A tryptophan sits in a loop of the target, a barstar family protein from Sphingomonadaceae, beside helices bearing acidic side chains. The binder is an antibody Fv with a heavy chain (HC) and a light chain (LC), each numbered sequentially. All structures and binding effects described here are predicted by computer, and none has been measured.

Target: MRTIELDASNWRSFPDFYEALLAGLGAPDWHGRNLDALIDSMVYGGINTIERPFRIQVIGVATAGKDAVDELRNAIVALVEEGAECVISGDCASIEIGPAGKAD

Starting design (VH is HC, VL is LC): VH: QVQLVQSGAEVKKPGSSVKVSCKASGGKKKRLAISWVRQAPGQGLEWMGGIIIRYGTTNYAQKFQGRVTITADESTSTAYMELSSLRSEDTAVYYCARVARYELRYLDIWGQGTMVTVSS VL: DIQMTQSPSTLSASVGDRVTITCRASRDGSKHFAWYQQKPGKAPKLLIYLASNLHSGVPSRFSGSGSGTEFTLTISSLQPDDFATYYCQQGDYNLPLTFGGGTKVEIK

Predicted starting complex, target first:
Amino acid sequence: MRTIELDASNWRSFPDFYEALLAGLGAPDWHGRNLDALIDSMVYGGINTIERPFRIQVIGVATAGKDAVDELRNAIVALVEEGAECVISGDCASIEIGPAGKAD
Amino acid sequence: QVQLVQSGAEVKKPGSSVKVSCKASGGKKKRLAISWVRQAPGQGLEWMGGIIIRYGTTNYAQKFQGRVTITADESTSTAYMELSSLRSEDTAVYYCARVARYELRYLDIWGQGTMVTVSS
Amino acid sequence: DIQMTQSPSTLSASVGDRVTITCRASRDGSKHFAWYQQKPGKAPKLLIYLASNLHSGVPSRFSGSGSGTEFTLTISSLQPDDFATYYCQQGDYNLPLTFGGGTKVEIK
């Protein structure tokens, strides 16, 4: 399983979250910077260079700006609803997207 | 596979409203998005708007803003398009279609179409 | 909104001909471009998405290309089943979907 590490310590606002995450995923420059776009590419695939299964590991969350952390949290809530395994605890967060199922 | 089945043909008088249904079956996608596209006789395709059924979030073409209302019932996987203040120019086949992927913005599965005739 | 200019509006061709249909967008957008085929009395069918990707089950004689403001659909060797009307569609991110005016491919 591929793991992508992101350092959130210099994130100020929610655009910083998208910039870092999309770069880590190898997203095309036309990729939307909103939760619906993120779910579409991360869960259903075929858009980003990184394909499931993968893990996103975020460090430095405690020093990140509130606006960016709020969007990370919103993304985690949305991704958990889509079946991702996510944890946010202290200074770290983890998002794991397992293998695609046949019904997907 | 998702299949889209629309309600039957309608004949309406000018000034009235029409509500067309589009029932999705056979899929399990939680973020099912439906677009509405109409086609007047002998004319091209015209996008009206769309909805993400689970969340009820809508987007409308500017031309139809204020006359079209798109709604959904998640429990039945059904989208609805209501067009008000009908005129003869609204005579058309109304299609629903699935937006295959939110990011990719193409329509891969289409309903059979619903003919709406507006005449006095 | 992006205006879509599709040409030609009508095209007469014979079985075996190479057919090219062009669609121009009023401004530079993304590769969110699709092509549809429609036969009389039927719903449109998706042929091409993201400018050049063949939809599942579409014959390889269909191809799409383009970027920026100009996109083309090519049928390398026209077959009897290909006499239909073709529409381009732009779906640039955060904009309404827009369709070209259509190209009717008729038997010569």
């Amino acid at each position: 399983m591929r793991t992508i590490e992101l350092d959130a310590s210099n994130w100020r606002s929610f655009p910083d979250f998208y910039e870092a995450l999309l770069a880590g995923l190898g997203a095309p420059d036309w990729h939307g910077r909103n939760l619906d776009a993120l779910i579409d590419s991360m869960v259903y695939g075929g858009i980003n260079t990184i394909e499931r299964p993968f893990r996103i590991q975020v460090i430095g969350v405690a020093t990140a700006g509130k606006d960016a952390v709020d969007e990370l949290r919103n993304a985690i809530v949305a991704l958990v609803e889509e079946g991702a395994e996510c944890v946010i605890s202290g200074d770290c967060a983890s998002i794991e997207i397992g293998p695609a199922g046949k019904a997907d | 596979q998702v299949q889209l089945v629309q309600s039957g043909a309608e004949v309406k008088k000018p000034g009235s409203s029409v509500k067309v249904s589009c029932k999705a079956s056979g899929g399990k996608k939680k973020r099912l998005a439906i677009s509405w596209v109409r086609q007047a006789p002998g004319q091209g395709l015209e996008w009206m708007g769309g909805i993400i059924i689970r969340y009820g979030t809508t987007n409308y073409a500017q031309k139809f803003q204020g006359r079209v209302t798109i709604t959904a019932d998640e429990s039945t996987s059904t989208a609805y398009m209501e067009l008000s203040s009908l005129r003869s120019e609204d005579t058309a086949v109304y299609y629903c279609a699935r937006v295959a992927r939110y990011e990719l913005r193409y329509l891969d599965i289409w309903g059979q179409g619903t003919m709406v005739t507006v005449s006095s | 909104d992006i205006q879509m200019t599709q040409s030609p509006s009508t095209l007469s061709a014979s079985v075996g001909d190479r057919v090219t249909i062009t669609c121009r967008a009023s401004r530079d957008g993304s590769k969110h471009f699709a092509w549809y085929q429609q036969k009389p009395g039927k719903a449109p069918k998706l042929l091409i998405y993201l400018a050049s990707n063949l939809h599942s089950g579409v014959p390889s004689r269909f191809s799409g290309s383009g970027s920026g403001t100009e996109f083309t659909l090519t049928i390398s060797s026209l077959q009897p089943d290909d006499f239909a009307t073709y529409y381009c569609q732009q779906g640039d991110y955060n904009l309404p979907l827009t369709f070209g005016g259509g190209t009717k491919v008729e038997i010569k």

Residues marked HC or LC belong to the binder. The starting design cannot be placed reliably on the target.

## Trial 1: Both chains

What do HC I52V, Y55W and Y102E do together with LC L50F?

Result: The predicted interaction is about the same. Neither version settles into a dependable pose, so no contacts can be compared. The starting design stays.

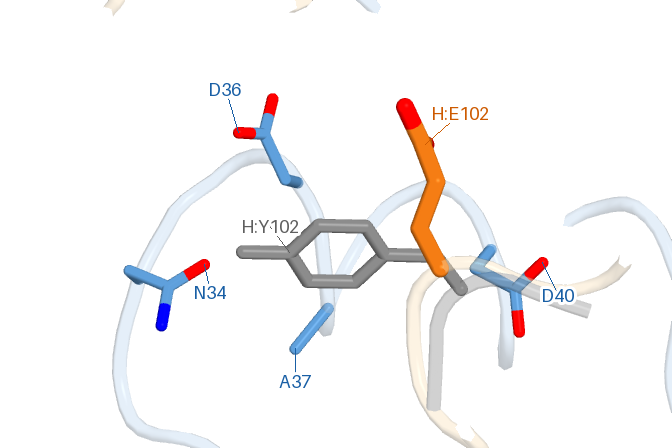
HC Y102E near target Asp36 and Asp40, with the old side chain gray, the new one orange and target residues blue. The close-ups each come from a single predicted structure, whose polar contacts are dashed; the text follows the consensus of the predictions, so the two can differ.

## Trial 2: HC position 102

How does the design respond to HC Y102G, in CDR-H3?

Result: This replacement is expected to hurt, and it is dropped. Glycine may make the loop too flexible, but with both poses uncertain, contacts offer no explanation.

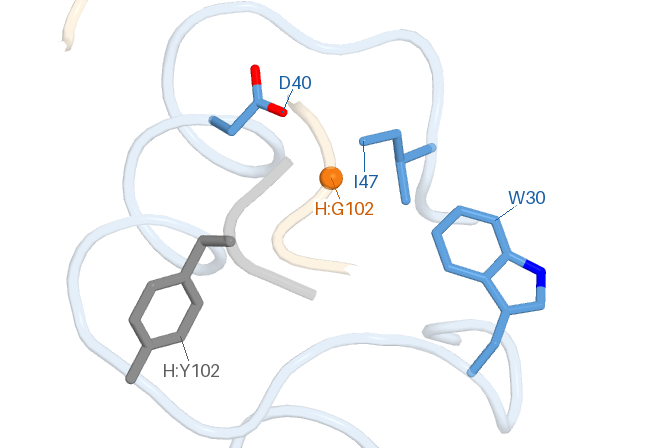
HC Y102G with target Trp30, Asp40 and Ile47, the old binder overlaid on the new pose.

## Trial 3: HC position 103

What happens with HC E103N, one step along the loop?

Result: The modelled interface improves, and this becomes the best design so far. A defined pose appears, with HC Asn103 nestled against target His31, Ala37, Asp40 and Ile47. Its side chain hydrogen-bonds to Asp40 and to the backbone of Gly32 and Ala37, while its own backbone also bonds to Asp40. A short, neutral amide can donate hydrogen bonds here, whereas glutamate would probably be repelled by Asp40.

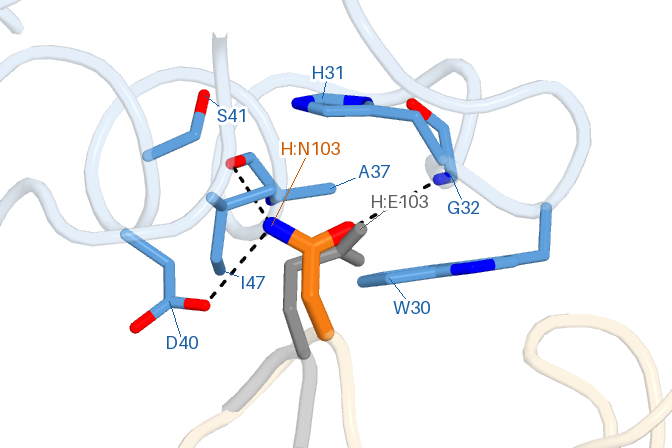
HC E103N among target His31, Gly32, Ala37, Asp40 and Ile47.

## Trial 4: An aromatic ring at HC 103

What is the effect of HC N103Y?

Result: It is predicted to destabilize the complex severely. The pose becomes uncertain, and the asparagine's hydrogen bonds go with it. Tyrosine is probably too bulky, and its hydroxyl cannot reproduce the amide's geometry. HC Asn103 stays.

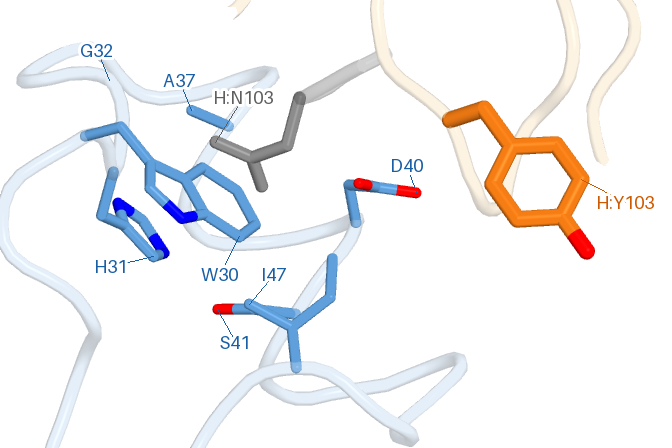
HC N103Y overlaid on the earlier pose, near target His31, Ala37 and Asp40.

## Trial 5: HC position 55

Does HC Y55W, in CDR-H2, make a difference?

Result: It is predicted to be tolerated, with no clear gain. The tyrosine has no consistent partner, while tryptophan rests against target Glu81. HC Ile52 gains contact with target Asp36, but HC Lys29 loses target Tyr44, so the changes may cancel. The tyrosine is kept.

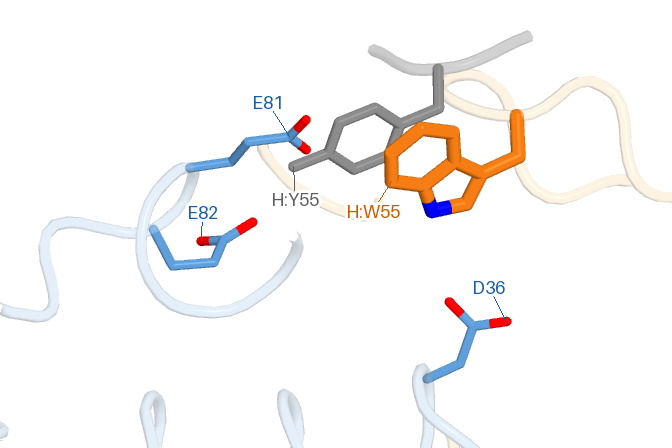
HC Y55W beside target Asp36, Glu81 and Glu82.

## Trial 6: Two LC loops

What follows from LC S30K in CDR-L1 and LC Y93G in CDR-L3?

Result: The pair is predicted to stabilize the complex and is carried forward. Where serine had no lasting contact, LC Lys30 forms a salt bridge with target Asp29 and lies against Trp30. LC Tyr93 rested on target Gly32, whereas glycine only grazes the loop. Nearby, LC Asn94 gains hydrogen bonds to the backbone of target His31 and Arg33. Charge pairing and extra room could both contribute.

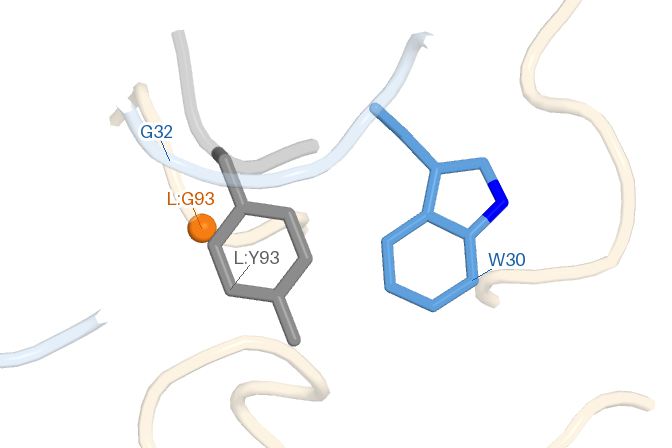
LC Y93G near target Trp30 and Gly32, the old binder overlaid on the new pose.

## Trial 7: Four positions

How do HC K30R and N103Y fare alongside LC G29I and H32G?

Result: The modelled interface deteriorates sharply, and the set is discarded. No reliable pose remains. Previously, HC Lys30 bonded to the backbone of target Glu81, and LC His32 touched and hydrogen-bonded to target Trp30. HC N103Y was damaging alone and could account for the loss, so little is learned about the others.

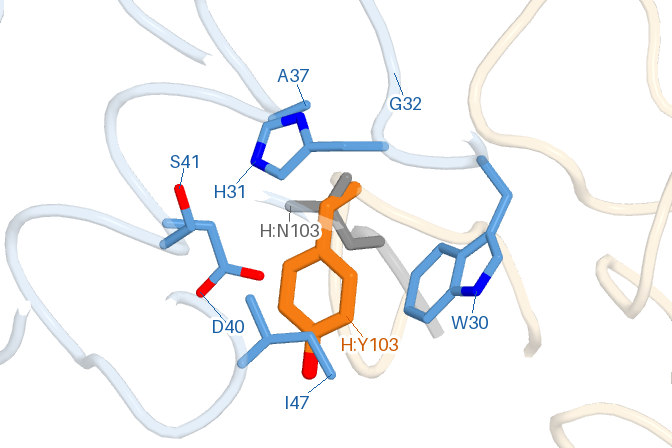
HC N103Y with target His31, Gly32, Ala37 and Asp40.

## Trial 8: LC position 92

What does LC D92Y do in CDR-L3?

Result: It is predicted to be damaging, so aspartate stays. Both side chains touch target Trp30, but LC Asn94 loses its hydrogen bonds to the backbone of target His31 and Arg33. The larger ring may shift the binder's loop without adding a partner.

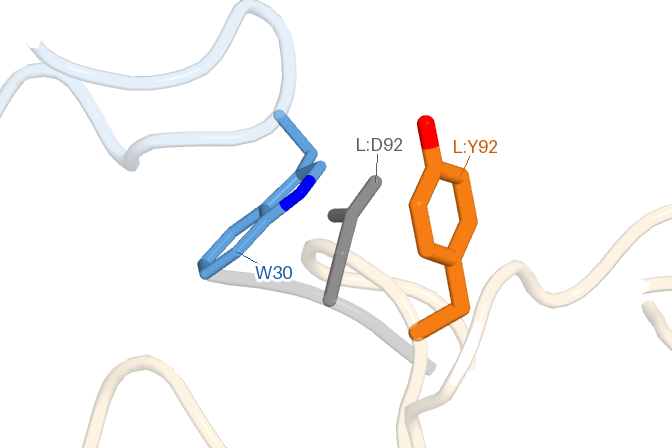
LC D92Y beside target Trp30.

## Trial 9: Proline in CDR-H3

How does HC Y102P affect the complex?

Result: Proline is expected to help and joins the best design so far. It keeps the tyrosine's contacts with target Asp36 and Asp40 but gives up Ala37, so contacts alone do not explain the gain. Proline may hold the backbone in a shape that positions HC Asn103, which would fit the poorer prediction for flexible glycine.

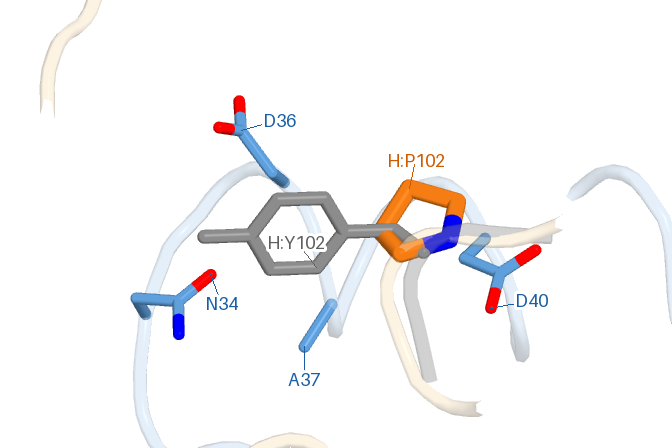
HC Y102P near target Asp36, Ala37 and Asp40.

## Trial 10: HC position 104

What changes with HC L104F?

Result: Predicted binding is essentially unchanged, and leucine stays. Leucine touches target Trp30, and phenylalanine reaches Ile47 as well. HC Arg31 trades a hydrogen bond to the backbone of target Asp36 for a salt bridge with Glu82. Either hydrophobic side chain seems to suit this surface.

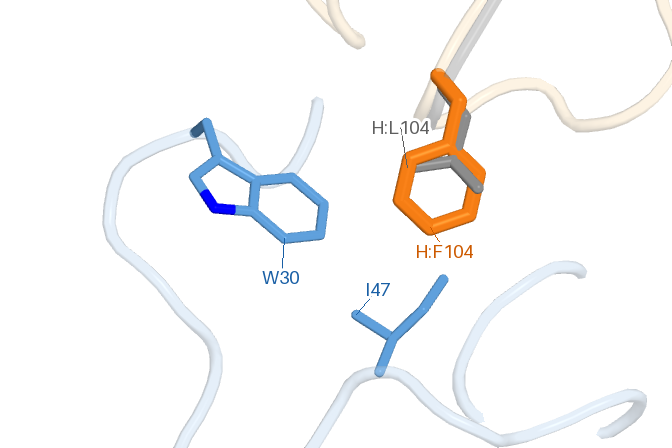
HC L104F with target Trp30 and Ile47.

## Trial 11: Three loops

What comes of combining HC K30R with LC H32P, D92Y and N94D?

Result: The combination is predicted to be advantageous, and all four are kept. HC Arg30 forms a salt bridge with target Glu82, which lysine only brushed, and HC Arg31 pairs with it too. LC Pro32 and Tyr92 lie against target Trp30, although the histidine's hydrogen bond is gone. LC Asn94 bonded to the backbone of target Trp30, His31 and Arg33; aspartate keeps the Arg33 bond, adds one to Asn34 and touches Gly32.

No single replacement can take the credit. LC D92Y was unfavorable alone, so either its new neighbors accommodate it or other gains outweigh its cost.

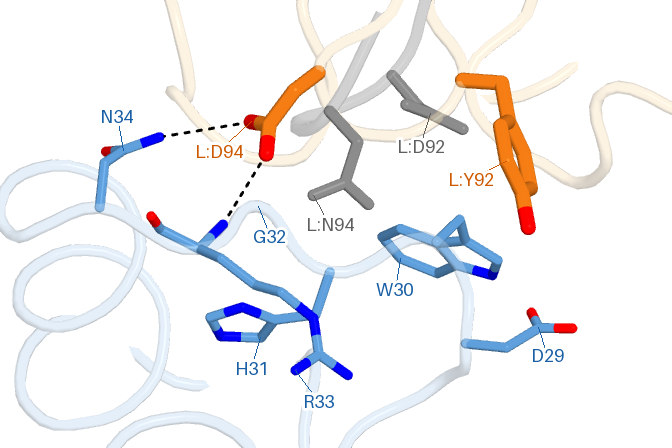
LC N94D and D92Y along the target loop from Asp29 to Asn34.

## Trial 12: The heavy-chain loops

What do HC R31I, R54Y, P102V and N103R do as a group?

Result: They are expected to hurt badly and are not retained. The binder can no longer be placed with confidence. The set removes the salt bridges from HC Arg31 to target Glu82 and from HC Arg54 to Glu81, along with the proline and asparagine at target Asp40. Arginine at HC 103 complements that aspartate's charge but may be too long, though its share of the damage is unknown.

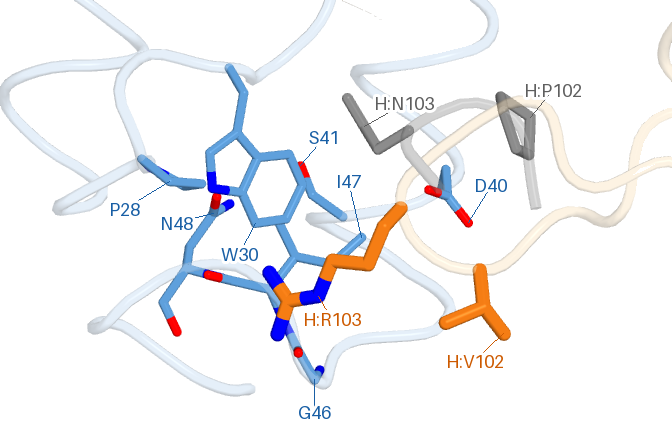
HC N103R and P102V overlaid on the earlier pose, near target Trp30, Asp40 and Ile47.

## Trial 13: CDR-H1 and CDR-H3

What is the outcome of HC K29S, A100L and L104F together?

Result: The modelled interface improves, and all three are carried forward. HC positions 29 and 100 have no regular target contact before or after. HC Phe104 again spans target Trp30 and Ile47, while HC Arg101 loses a hydrogen bond to the backbone of target Asp40. Since L104F alone was neutral, the other replacements probably matter, perhaps through loop shape. The contacts leave this unresolved.

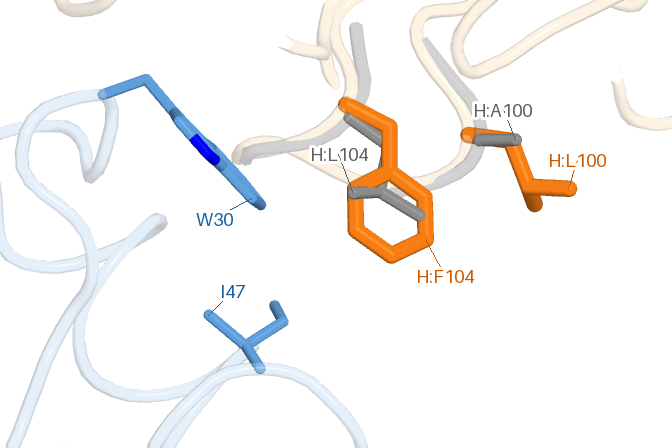
HC L104F and A100L with target Trp30 and Ile47.

## Trial 14: HC positions 101 and 102

How does the binder respond to HC R101H and P102N?

Result: The pair is predicted to destabilize the complex greatly and is set aside. The pose is no longer dependable. HC Arg101 formed a salt bridge with target Asp40 and bonded to the backbone of Gly45, roles that a shorter, mostly neutral histidine is unlikely to fill. Losing proline's rigidity may add to the damage, but the effects are not separated.

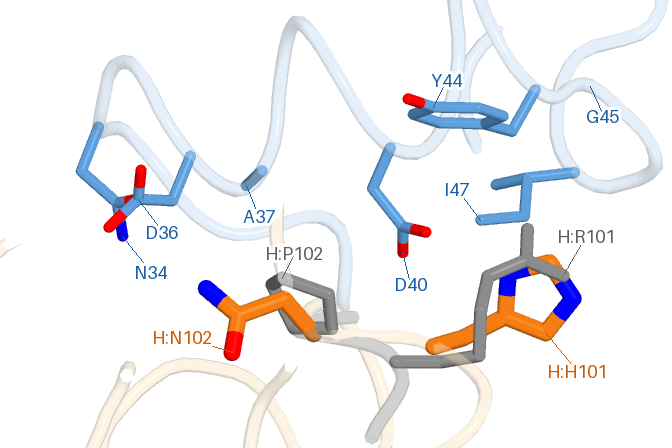
HC R101H and P102N near target Asp36, Asp40 and Gly45.

## Trial 15: LC position 32

What does LC P32G do in CDR-L1?

Result: It is predicted to be very damaging, and proline stays. Proline lies against target Trp30, whereas glycine makes no sustained contact. LC Lys31 also loses Trp30, and LC Tyr92 loses target Asp29. A ring here, histidine earlier and proline now, appears to give the tryptophan a surface and to support neighboring contacts.

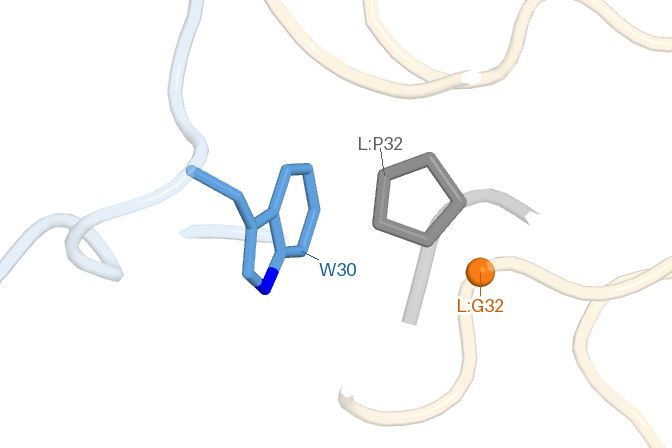
LC P32G beside target Trp30.

## Trial 16: LC position 93

What happens with LC G93R?

Result: Arginine is predicted to stabilize the complex, giving a new best design so far. It preserves glycine's backbone hydrogen bond to target Trp30 and lies along Asp29, Trp30 and Arg33. It also bonds to the backbone of Asp29 and takes over the salt bridge to that residue from LC Lys30. These additions apparently outweigh the like charge of target Arg33 nearby.

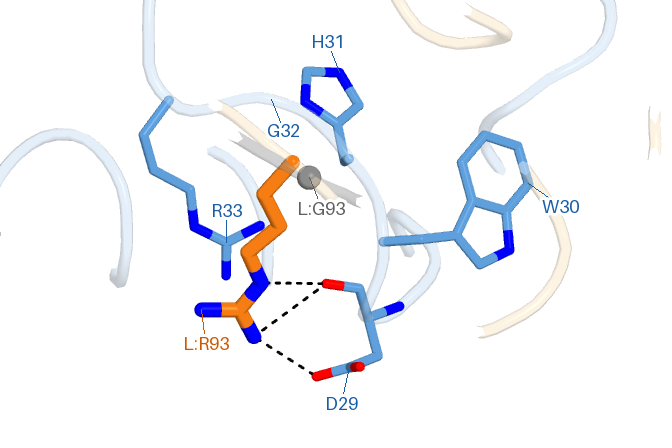
LC G93R with target Asp29, Trp30 and Arg33.

## Trial 17: A branched side chain at LC 93

What is the effect of LC R93I?

Result: The modelled interface deteriorates steeply, so arginine remains. Isoleucine touches target Trp30, His31 and Gly32 but loses arginine's salt bridge and hydrogen bonds. LC Tyr92 also loses target Asp29, and the return of the LC Lys30 salt bridge does not compensate. Nonpolar bulk seems a poor substitute for polar bonding along this loop.

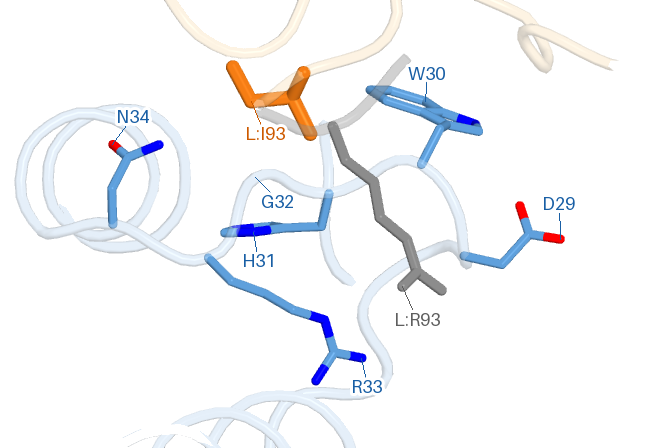
LC R93I along the target loop from Asp29 to Asn34.

## The final design

The best design overall comes from trial 16. It has a confidently modelled interface and is predicted to bind far better than the start. It carries HC K29S, K30R, A100L, Y102P, E103N and L104F, with LC S30K, H32P, D92Y, Y93R and N94D.

Final design: VH: QVQLVQSGAEVKKPGSSVKVSCKASGGKSRRLAISWVRQAPGQGLEWMGGIIIRYGTTNYAQKFQGRVTITADESTSTAYMELSSLRSEDTAVYYCARVLRPNFRYLDIWGQGTMVTVSS VL: DIQMTQSPSTLSASVGDRVTITCRASRDGKKPFAWYQQKPGKAPKLLIYLASNLHSGVPSRFSGSGSGTEFTLTISSLQPDDFATYYCQQGYRDLPLTFGGGTKVEIK

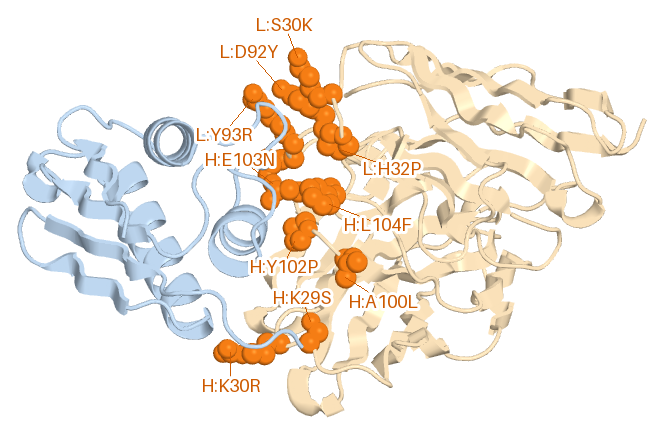
The final complex, with the target pale blue, the binder pale orange and side chains that differ from the start as orange spheres.

## What this target wants

Around target Asp40, the predictions favor a compact amide at HC 103, proline at HC 102 and arginine at HC 101, although that arginine is never varied alone. Around target Trp30, they favor close cover from LC Pro32, Tyr92, Lys30 and Lys31, with a hydrophobic side chain at HC 104.

Target Asp29 is best served in these models by arginine at LC 93, while LC Asp94 hydrogen-bonds further along the loop. At target Glu81 and Glu82, HC Arg30, Arg31 and Tyr55 supply hydrogen bonds and positive charge.

The predictions disfavor acidic or bulky side chains at HC 103, glycine at HC 102 or LC 32, isoleucine at LC 93, and tyrosine introduced alone at LC 92. Throughout, they favor side chains that preserve the hydrogen bonds to the target's backbone over those that merely add bulk.